# Designing a nanobody against a Pilimelia DUF1918 protein

How does a binder grip a surface that is partly greasy, partly charged and partly bare backbone? This site on a DUF1918 domain-containing protein from Pilimelia offers a strand rich in tryptophan, leucine and valine, flanked by arginines, histidines and a tyrosine-bearing loop. Each calls for different chemistry.

The target sequence, possibly one domain of the protein: MAAAKVRTVVPAVELRPGDEVRTPSLRWEKVATATRAGRHVRVVTDGTGPDYPWLWVCGHRLTVRRRMTAVPPAVAA

The starting nanobody: QVQLVESGGGLVQPGGSLRLSCAASGSVSSIDSMGWYRQAPGKQRELVAHITSDGVIFYADSVKGRFTISRDNAKNTVYLQMNSLKPEDTAVYYCNERRPVGGVISLLPNSGNGSWGQGTQVTVSS

A model of the two together, with the target as the first chain:
Amino acid sequence: MAAAKVRTVVPAVELRPGDEVRTPSLRWEKVATATRAGRHVRVVTDGTGPDYPWLWVCGHRLTVRRRMTAVPPAVAA
Amino acid sequence: QVQLVESGGGLVQPGGSLRLSCAASGSVSSIDSMGWYRQAPGKQRELVAHITSDGVIFYADSVKGRFTISRDNAKNTVYLQMNSLKPEDTAVYYCNERRPVGGVISLLPNSGNGSWGQGTQVTVSS
């Protein structure tokens, strides 16, 4: 099976390690960790490093690119 | 606009303690996170600690276990208890507040919307 990236919009609480998130600086940054804390999600990316995480408001919706398992193609009859 | 007033800096011997306070006034309803950065001579300003209005806390690794940040939301005041102080903690400490832009806060010293205090000197010397 091959992985493909899919662009989608999710609330910040649904971020996962490996997602690429569209940041306010209009860069794609790869999520290393995303941890909910109260009304925020603490997000460490390859753009921030561990010292200066993003703090997204939990319900805020943001654009991600996410790897998904490809569905095998149907076999022709 | 937000005004931030720091207090509590000073000269202390290694191993000593200081408590910093920072009171916010003005347009305080939009403040989300408050905290402290520091800048030593010849160095870039760096995060020390930040605390959100709902109590989420961030520390620099260099201060974990020695510094404690706390916040009184009713007074719009943030506190930094600094214990086991080292000469390396010598710096000007700046109070800072942050608010979300586009649903997000950055804690990078040179980014994000927010206000800064004038700074208070902390000197750790024998």
């Amino acid at each position: 099976m091959a992985a493909a990236k899919v662009r989608t919009v999710v609330p910040a609480v649904e971020l996962r390690p490996g997602d690429e998130v569209r940041t306010p600086s209009l860069r794609w940054e790869k999520v290393a960790t995303a941890t909910r804390a109260g009304r925020h999600v603490r997000v460490v990316t390859d753009g921030t490093g561990p010292d200066y995480p993003w703090l997204w408001v939990c319900g805020h919706r943001l654009t991600v690119r996410r790897r998904m398992t490809a569905v095998p193609p149907a076999v022709a009859a | 606009q937000v005004q931030l007033v720091e207090s509590g800096g000073g000269l202390v011997q290694p191993g000593g303690s200081l408590r910093l306070s920072c009171a916010a006034s003005g347009s305080v309803s939009s403040i989300d996170s408050m905290g402290w950065y520091r800048q030593a001579p010849g160095k870039q300003r760096e995060l020390v600690a930040h605390i959100t209005s709902d109590g989420v806390i961030f520390y620099a690794d260099s201060v974990k276990g020695r510094f404690t940040i706390s916040r009184d939301n009713a007074k719009n005041t943030v506190y930094l208890q600094m214990n086991s102080l080292k000469p390396e903690d010598t710096a000007v400490y700046y109070c800072n507040e942050r608010r979300p832009v586009g649903g997000v806060i950055s804690l990078l010293p040179n980014s994000g919307n927010g206000s800064w205090g004038q700074g208070t000197q902390v000197t750790v010397s024998s």

Numbering is sequential along each chain, with no antibody scheme. Initially, the binder's CDR3 loop pairs backbone to backbone with target Leu55 and Val57, while CDR1 and CDR2 meet the region around target Arg39 and His40.

All structures and outcomes here are computed, reflecting a model's judgment of each interface rather than any measurement. Each candidate changes the binder and is compared with the baseline, the best design so far.

## 1. L108K

Is L108K an upgrade?

Result: No, it is predicted to be more of a sidegrade, so leucine stays. Binder Leu108, in CDR3, rests against target Tyr52, and lysine does the same. Its long hydrocarbon stem can probably stand in for leucine beside the ring.

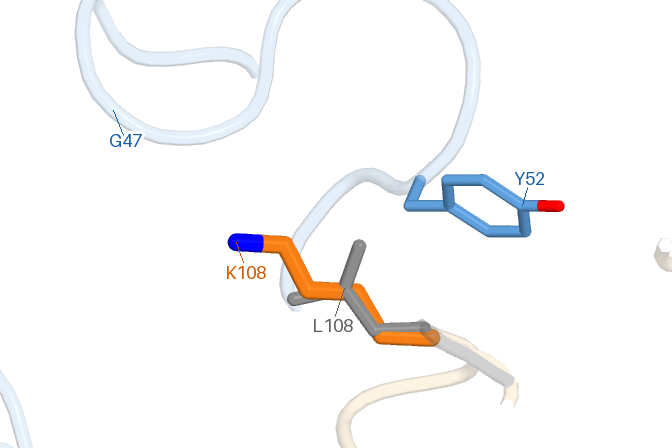
L108K near target Gly47 and Tyr52, with the old side chain gray, the new one orange and target residues blue. Throughout, dashed lines are the polar contacts of just the one model drawn; the text counts only contacts that most of the models share.

## 2. G103P

Does G103P strengthen binding to the target?

Result: No, predicted binding gets far weaker. Binder Gly103, in CDR3, hydrogen-bonds backbone to backbone with target Val57. With proline, the model cannot place the binder reliably. Proline adds bulk, restricts the backbone and lacks an amide hydrogen, any of which could upset strand pairing.

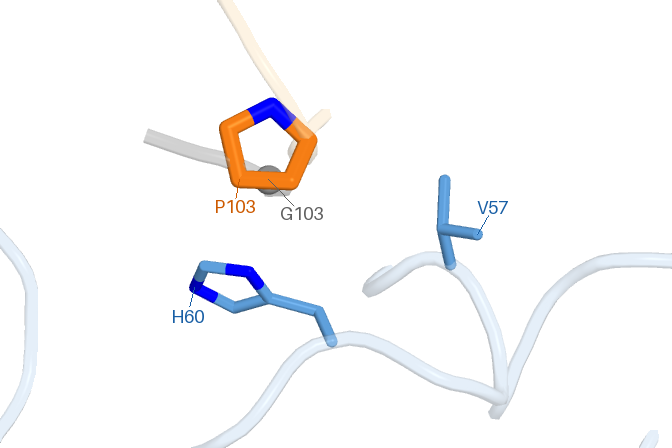
G103P with target Val57 and His60.

## 3. L107F

Is the L107F variant worse at binding than the baseline?

Result: No, it is predicted to be better, and it becomes the baseline. Both leucine and phenylalanine at this CDR3 position lie against target Leu55, but the broader ring plausibly covers that greasy side chain more fully. Neighbouring binder Leu108 also gains contact with target Thr48.

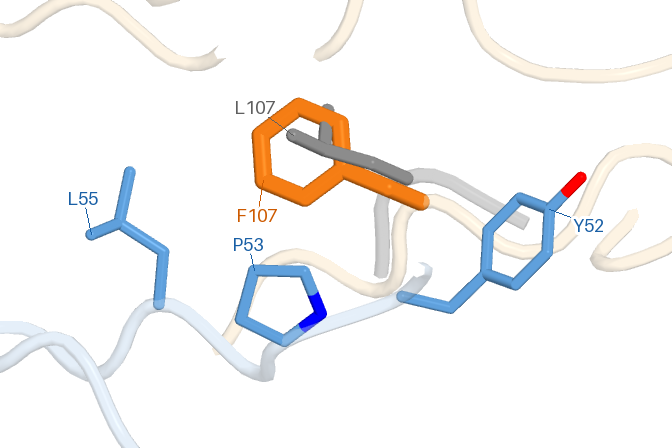
L107F with target Tyr52, Pro53 and Leu55.

## 4. G103V

Please excuse the basic question, but what does G103V do to affinity?

Result: It sharply reduces predicted affinity. The backbone bond between binder Gly103 and target Val57 again gives way to an uncertain binding geometry. Valine has the amide hydrogen that proline lacks, so the shared problem is more likely bulk, or a backbone shape that only glycine adopts easily.

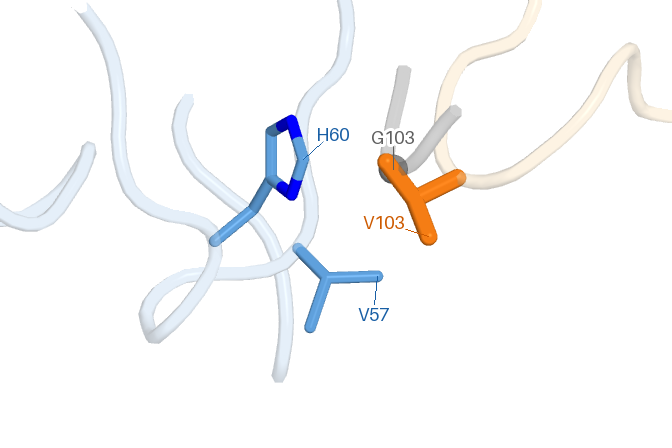
G103V with target Val57 and His60.

## 5. L108D

Is L108D an upgrade?

Result: No, the model calls it a large downgrade. Binder Leu108 now lies against target Thr48 and Tyr52, whereas aspartate only grazes Tyr52. Lysine was tolerated here earlier, so charge as such is an incomplete explanation. Aspartate is short and negative, and probably cannot supply the hydrocarbon surface that the other two offer.

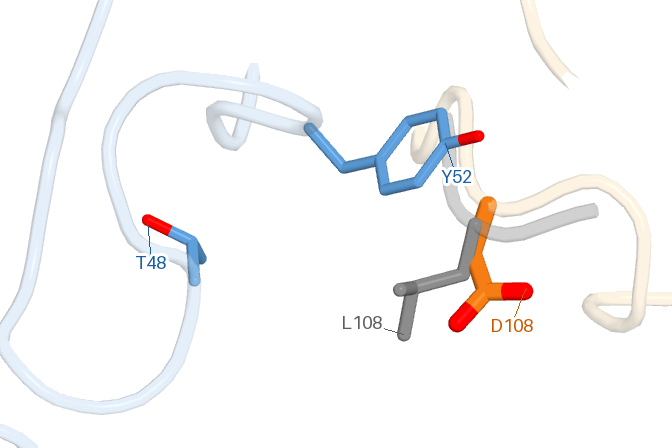
L108D with target Thr48 and Tyr52.

## 6. F58Q

Does F58Q strengthen binding?

Result: No, predicted binding stays about the same, and the baseline stands. Binder Phe58, in CDR2, leans on target Arg42 and Leu55. Glutamine instead hydrogen-bonds to Arg42 and touches target Pro53. The backbone of binder Ile57 gains a bond to Arg42, while binder Leu108 leaves target Thr48. Polar gains appear to offset nonpolar losses.

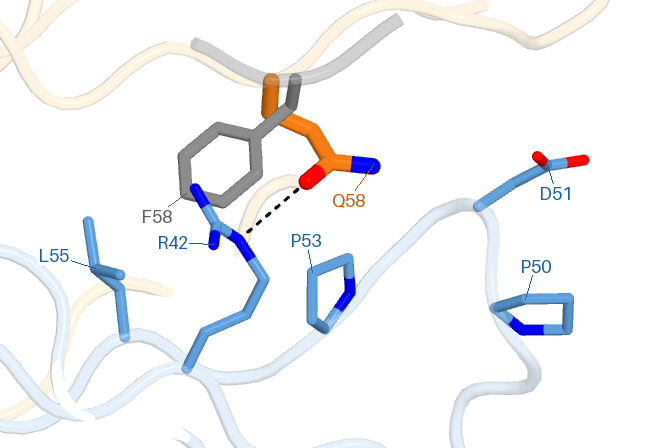
F58Q with target Arg42, Pro50, Asp51, Pro53 and Leu55.

## 7. F58L

Does the F58L variant bind worse than the baseline?

Result: No, it is predicted to bind better and is carried forward alongside L107F. Leucine keeps the contact with target Arg42 and trades Leu55 for Pro53. Binder Val56 now reaches Leu55, and the backbone of binder Ile57 bonds to Arg42.

That bond also appears with glutamine, suggesting that removing the ring lets CDR2 settle closer. Leucine may do better because it allows this while remaining nonpolar.

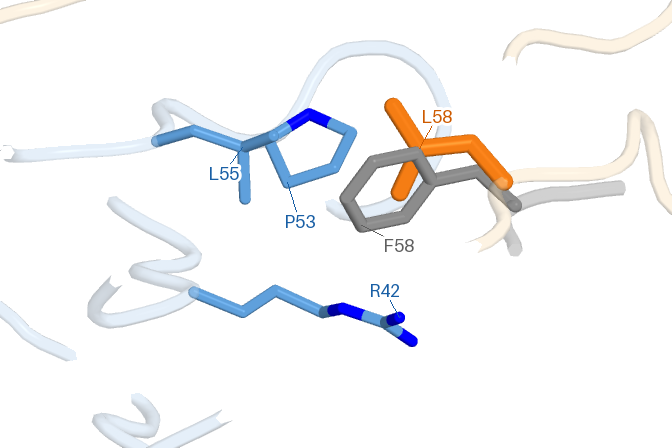
F58L with target Arg42, Pro53 and Leu55.

## 8. V104Y

What does V104Y do to affinity?

Result: It greatly reduces predicted affinity. Binder Val104, in CDR3, nestles among target Pro24, Trp54 and Trp56. Tyrosine touches the same residues, but other contacts vanish: binder Pro100 with target Val57, binder Ser106 with target Trp54, and binder Leu108 with target Thr48. The large ring seems to lever the surrounding loop away.

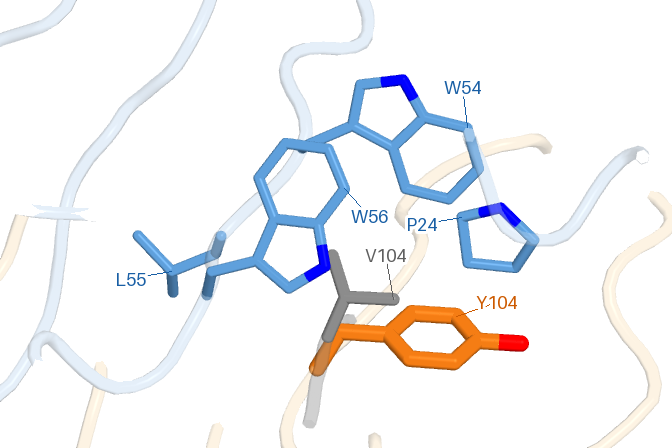
V104Y with target Pro24, Trp54, Leu55 and Trp56.

## 9. D54G

Is D54G an upgrade?

Result: No, it is a predicted downgrade. Binder Asp54, in CDR2, sits against target Arg39 and hydrogen-bonds to its backbone, while glycine makes no lasting contact. Binder Asp32 also loses its bond to target His40, and binder Pro100 leaves target Val57. The aspartate probably helps steady this edge of the interface.

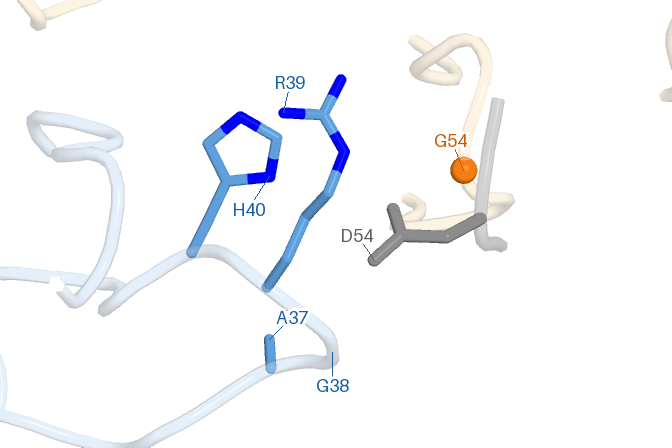
D54G with target Ala37, Gly38, Arg39 and His40.

## 10. I57V

Does I57V strengthen binding?

Result: No, modelled binding is essentially unchanged, so isoleucine stays. This CDR2 residue bonds to target Arg42 through its backbone, which valine does equally well. Binder Val56 loses touch with target Leu55, at little apparent cost.

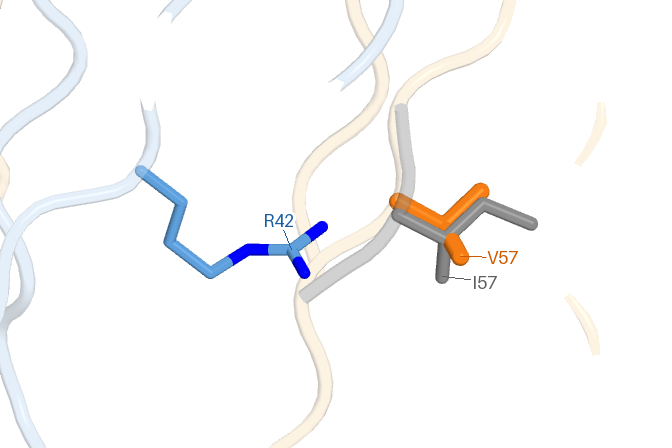
I57V with target Arg42.

## 11. F107I

Is the F107I variant worse at binding than the baseline?

Result: Yes, it is predicted to be much worse. Binder Phe107 covers target Leu55, but isoleucine meets target Tyr52 instead. Binder Leu58 picks up Leu55, while binder Val56, Pro100 and Leu108 lose target Leu55, Val57 and Thr48, respectively. Since leucine and phenylalanine both reach Leu55, isoleucine's branching next to the backbone may be what misdirects it.

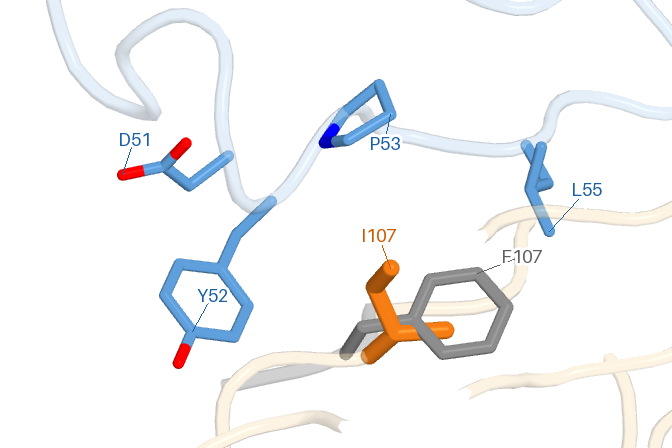
F107I with target Asp51, Tyr52, Pro53 and Leu55.

## 12. S106Y

What does S106Y do to affinity?

Result: It lowers predicted affinity by a wide margin. Binder Ser106, in CDR3, lies against target Trp54. So does tyrosine, but binder Pro100 parts from target Val57 and binder Leu108 from target Thr48. Pairing aromatic rings is often favorable, yet here there is probably too little room.

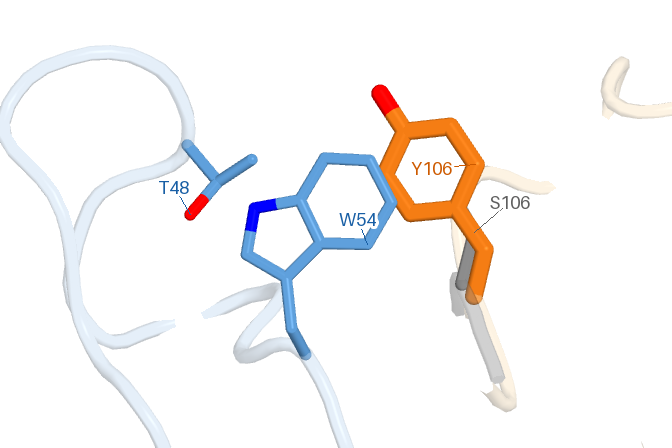
S106Y with target Thr48 and Trp54.

## 13. S53N

Is S53N an upgrade?

Result: No, it is a predicted sidegrade, and serine stays. Binder Ser53, in CDR2, hydrogen-bonds to target Arg39, and asparagine preserves that bond. Either small polar side chain seems adequate.

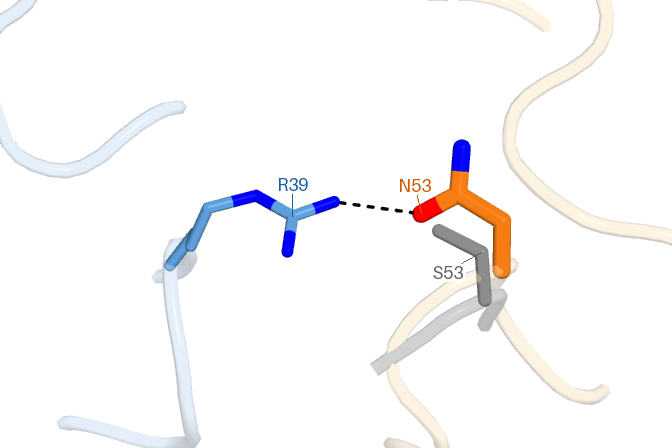
S53N with target Arg39.

## 14. V104L

Does V104L strengthen binding?

Result: No, predicted binding gets much weaker. Like valine, leucine touches target Pro24, Trp54 and Trp56, though binder Leu108 loses target Thr48. The contacts alone hardly explain so large a drop. The hollow may be too tight for another carbon, or valine's preference for strand geometry may matter.

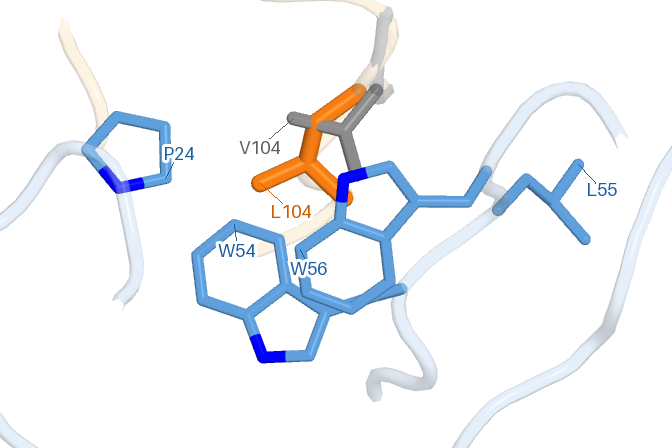
V104L with target Pro24, Trp54, Leu55 and Trp56.

## 15. D32N

Does the D32N variant bind worse than the baseline?

Result: Yes, it is predicted to be worse. In the baseline, binder Asp32 of CDR1 forms a salt bridge with target Arg39 and a hydrogen bond to target His40. Asparagine holds neither, and binder Ser53, Pro100 and Leu108 lose target Arg39, Val57 and Thr48, respectively. The two side chains are nearly the same size, which points to the lost negative charge.

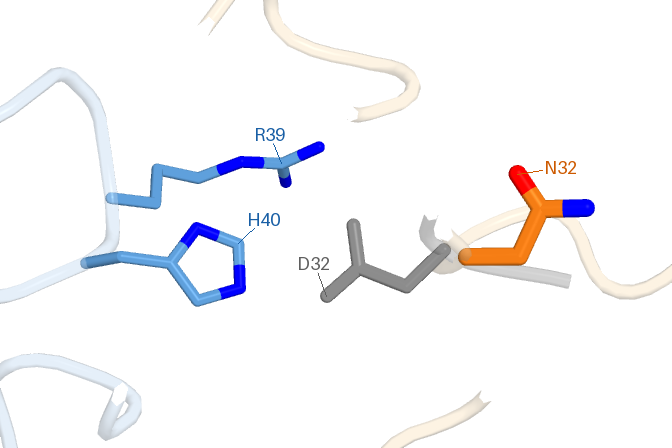
D32N with target Arg39 and His40.

## 16. V104F

What does V104F do to affinity?

Result: It cuts predicted affinity steeply. Phenylalanine keeps valine's contacts with target Pro24, Trp54 and Trp56, but binder Val56, Pro100 and Leu108 slip from target Leu55, Val57 and Thr48, respectively. Tyrosine's hydroxyl therefore seems not to be the main problem in candidate 8. All three replacements are larger than valine, suggesting a size limit.

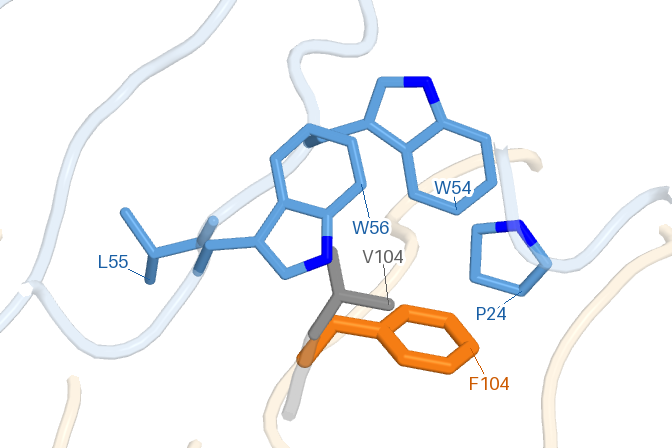
V104F with target Pro24, Trp54, Leu55 and Trp56.

## 17. S53V+L108R

Is S53V+L108R an upgrade?

Result: No, the pair is a predicted downgrade. Valine cannot make the hydrogen bond from binder Ser53 to target Arg39 and only brushes it. Arginine at binder position 108 keeps target Tyr52 and swaps Thr48 for a bond to the backbone of target Gly47. Binder Val56 also loses target Leu55. Neither change is tested alone, so the blame cannot be assigned.

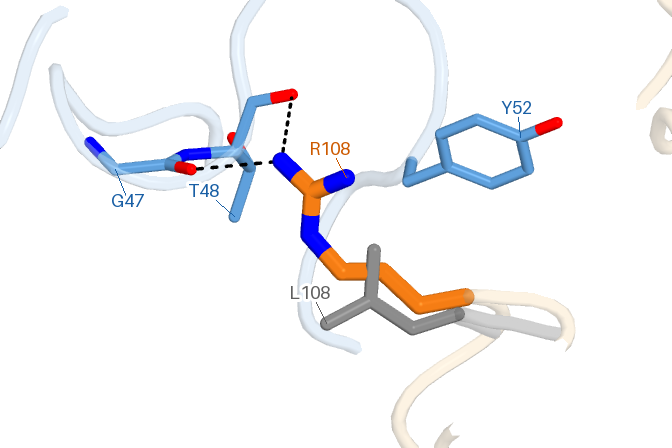
L108R with target Gly47, Thr48 and Tyr52.

## 18. I105A

Does I105A strengthen binding?

Result: No, predicted binding is far weaker. Binder Ile105, in CDR3, holds target Leu55 through both backbone pairing and side-chain contact. With alanine, the model finds no dependable arrangement. Alanine could form the same backbone bond, so isoleucine's bulk and strand preference probably support the pairing.

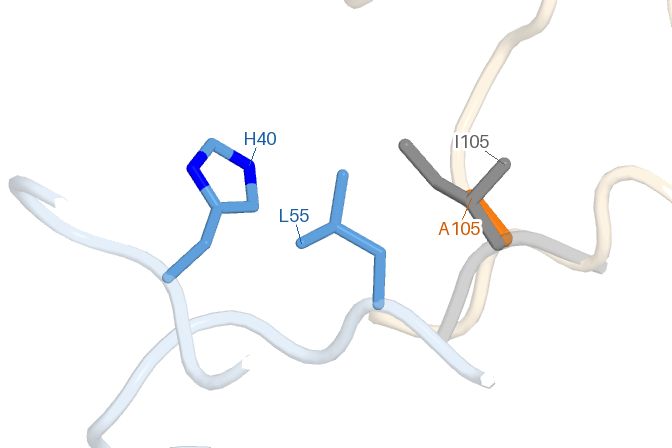
I105A with target His40 and Leu55.

## 19. P100L+S106G

Is the P100L+S106G variant worse at binding than the baseline?

Result: No, it is predicted to be better, and both CDR3 changes are kept. Leucine retains proline's contact with target Val57, while glycine largely gives up serine's contact with target Trp54. Binder Val101 gains target Pro24, and binder Leu58 gains target Leu55. Meanwhile, binder Asp32 loses its hydrogen bond to target His40, and binder Ser53 and Asp54 lose theirs to target Arg39.

A more flexible loop may seat its nonpolar residues well enough to outweigh those losses, but neither change can be credited separately.

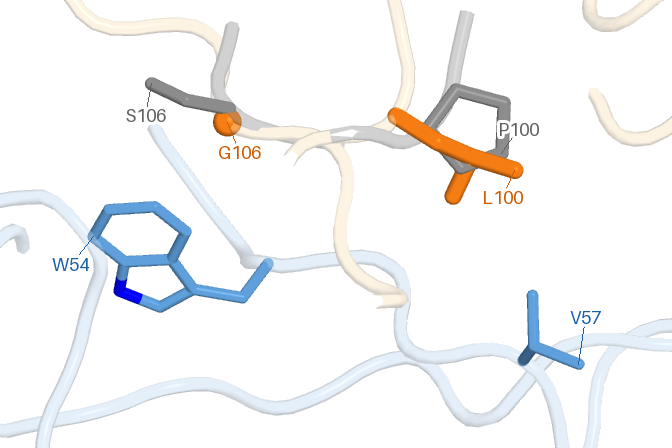
P100L+S106G with target Trp54 and Val57.

## What this target wants

The best design is candidate 19, carrying F58L+P100L+S106G+L107F. It is predicted to bind far better than the start, with a confidently modelled interface.

Its sequence: QVQLVESGGGLVQPGGSLRLSCAASGSVSSIDSMGWYRQAPGKQRELVAHITSDGVILYADSVKGRFTISRDNAKNTVYLQMNSLKPEDTAVYYCNERRLVGGVIGFLPNSGNGSWGQGTQVTVSS

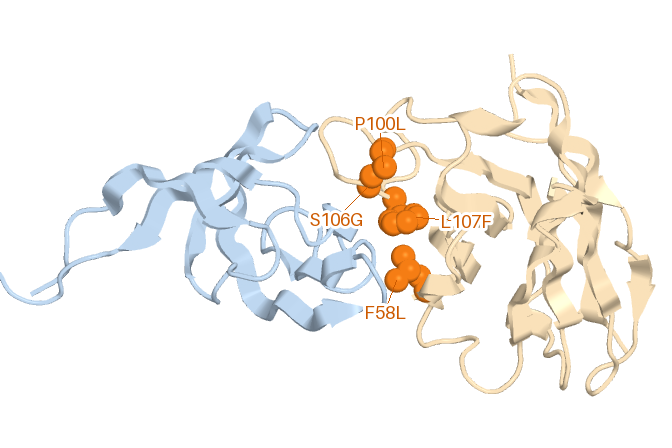
The final complex, with the target pale blue, the binder pale orange and side chains that differ from the start as orange spheres.

Above all, the predictions favor a CDR3 that pairs with the target strand from Trp54 to Val57. That means glycine at binder position 103, a compact valine at 104 among target Pro24, Trp54 and Trp56, and isoleucine rather than alanine at 105. Position 106 appears best kept small.

Around this core, they favor fitted nonpolar side chains: phenylalanine at binder position 107 over target Leu55, leucine at 58 against target Arg42, Pro53 and Leu55, and a hydrocarbon stem at 108 beside target Tyr52. Binder Leu47 and Pro109 also flank that tyrosine, though neither is varied.

The polar edge at target Arg39 and His40 is less settled. Replacing binder Asp32 or Asp54 weakens predicted binding, yet the final design keeps both without their earlier hydrogen bonds.

The changes to avoid are proline or valine at 103, larger residues at 104, tyrosine at 106, isoleucine at 107 and aspartate at 108. On this hydrophobic strand, the predictions reward fit over sheer size.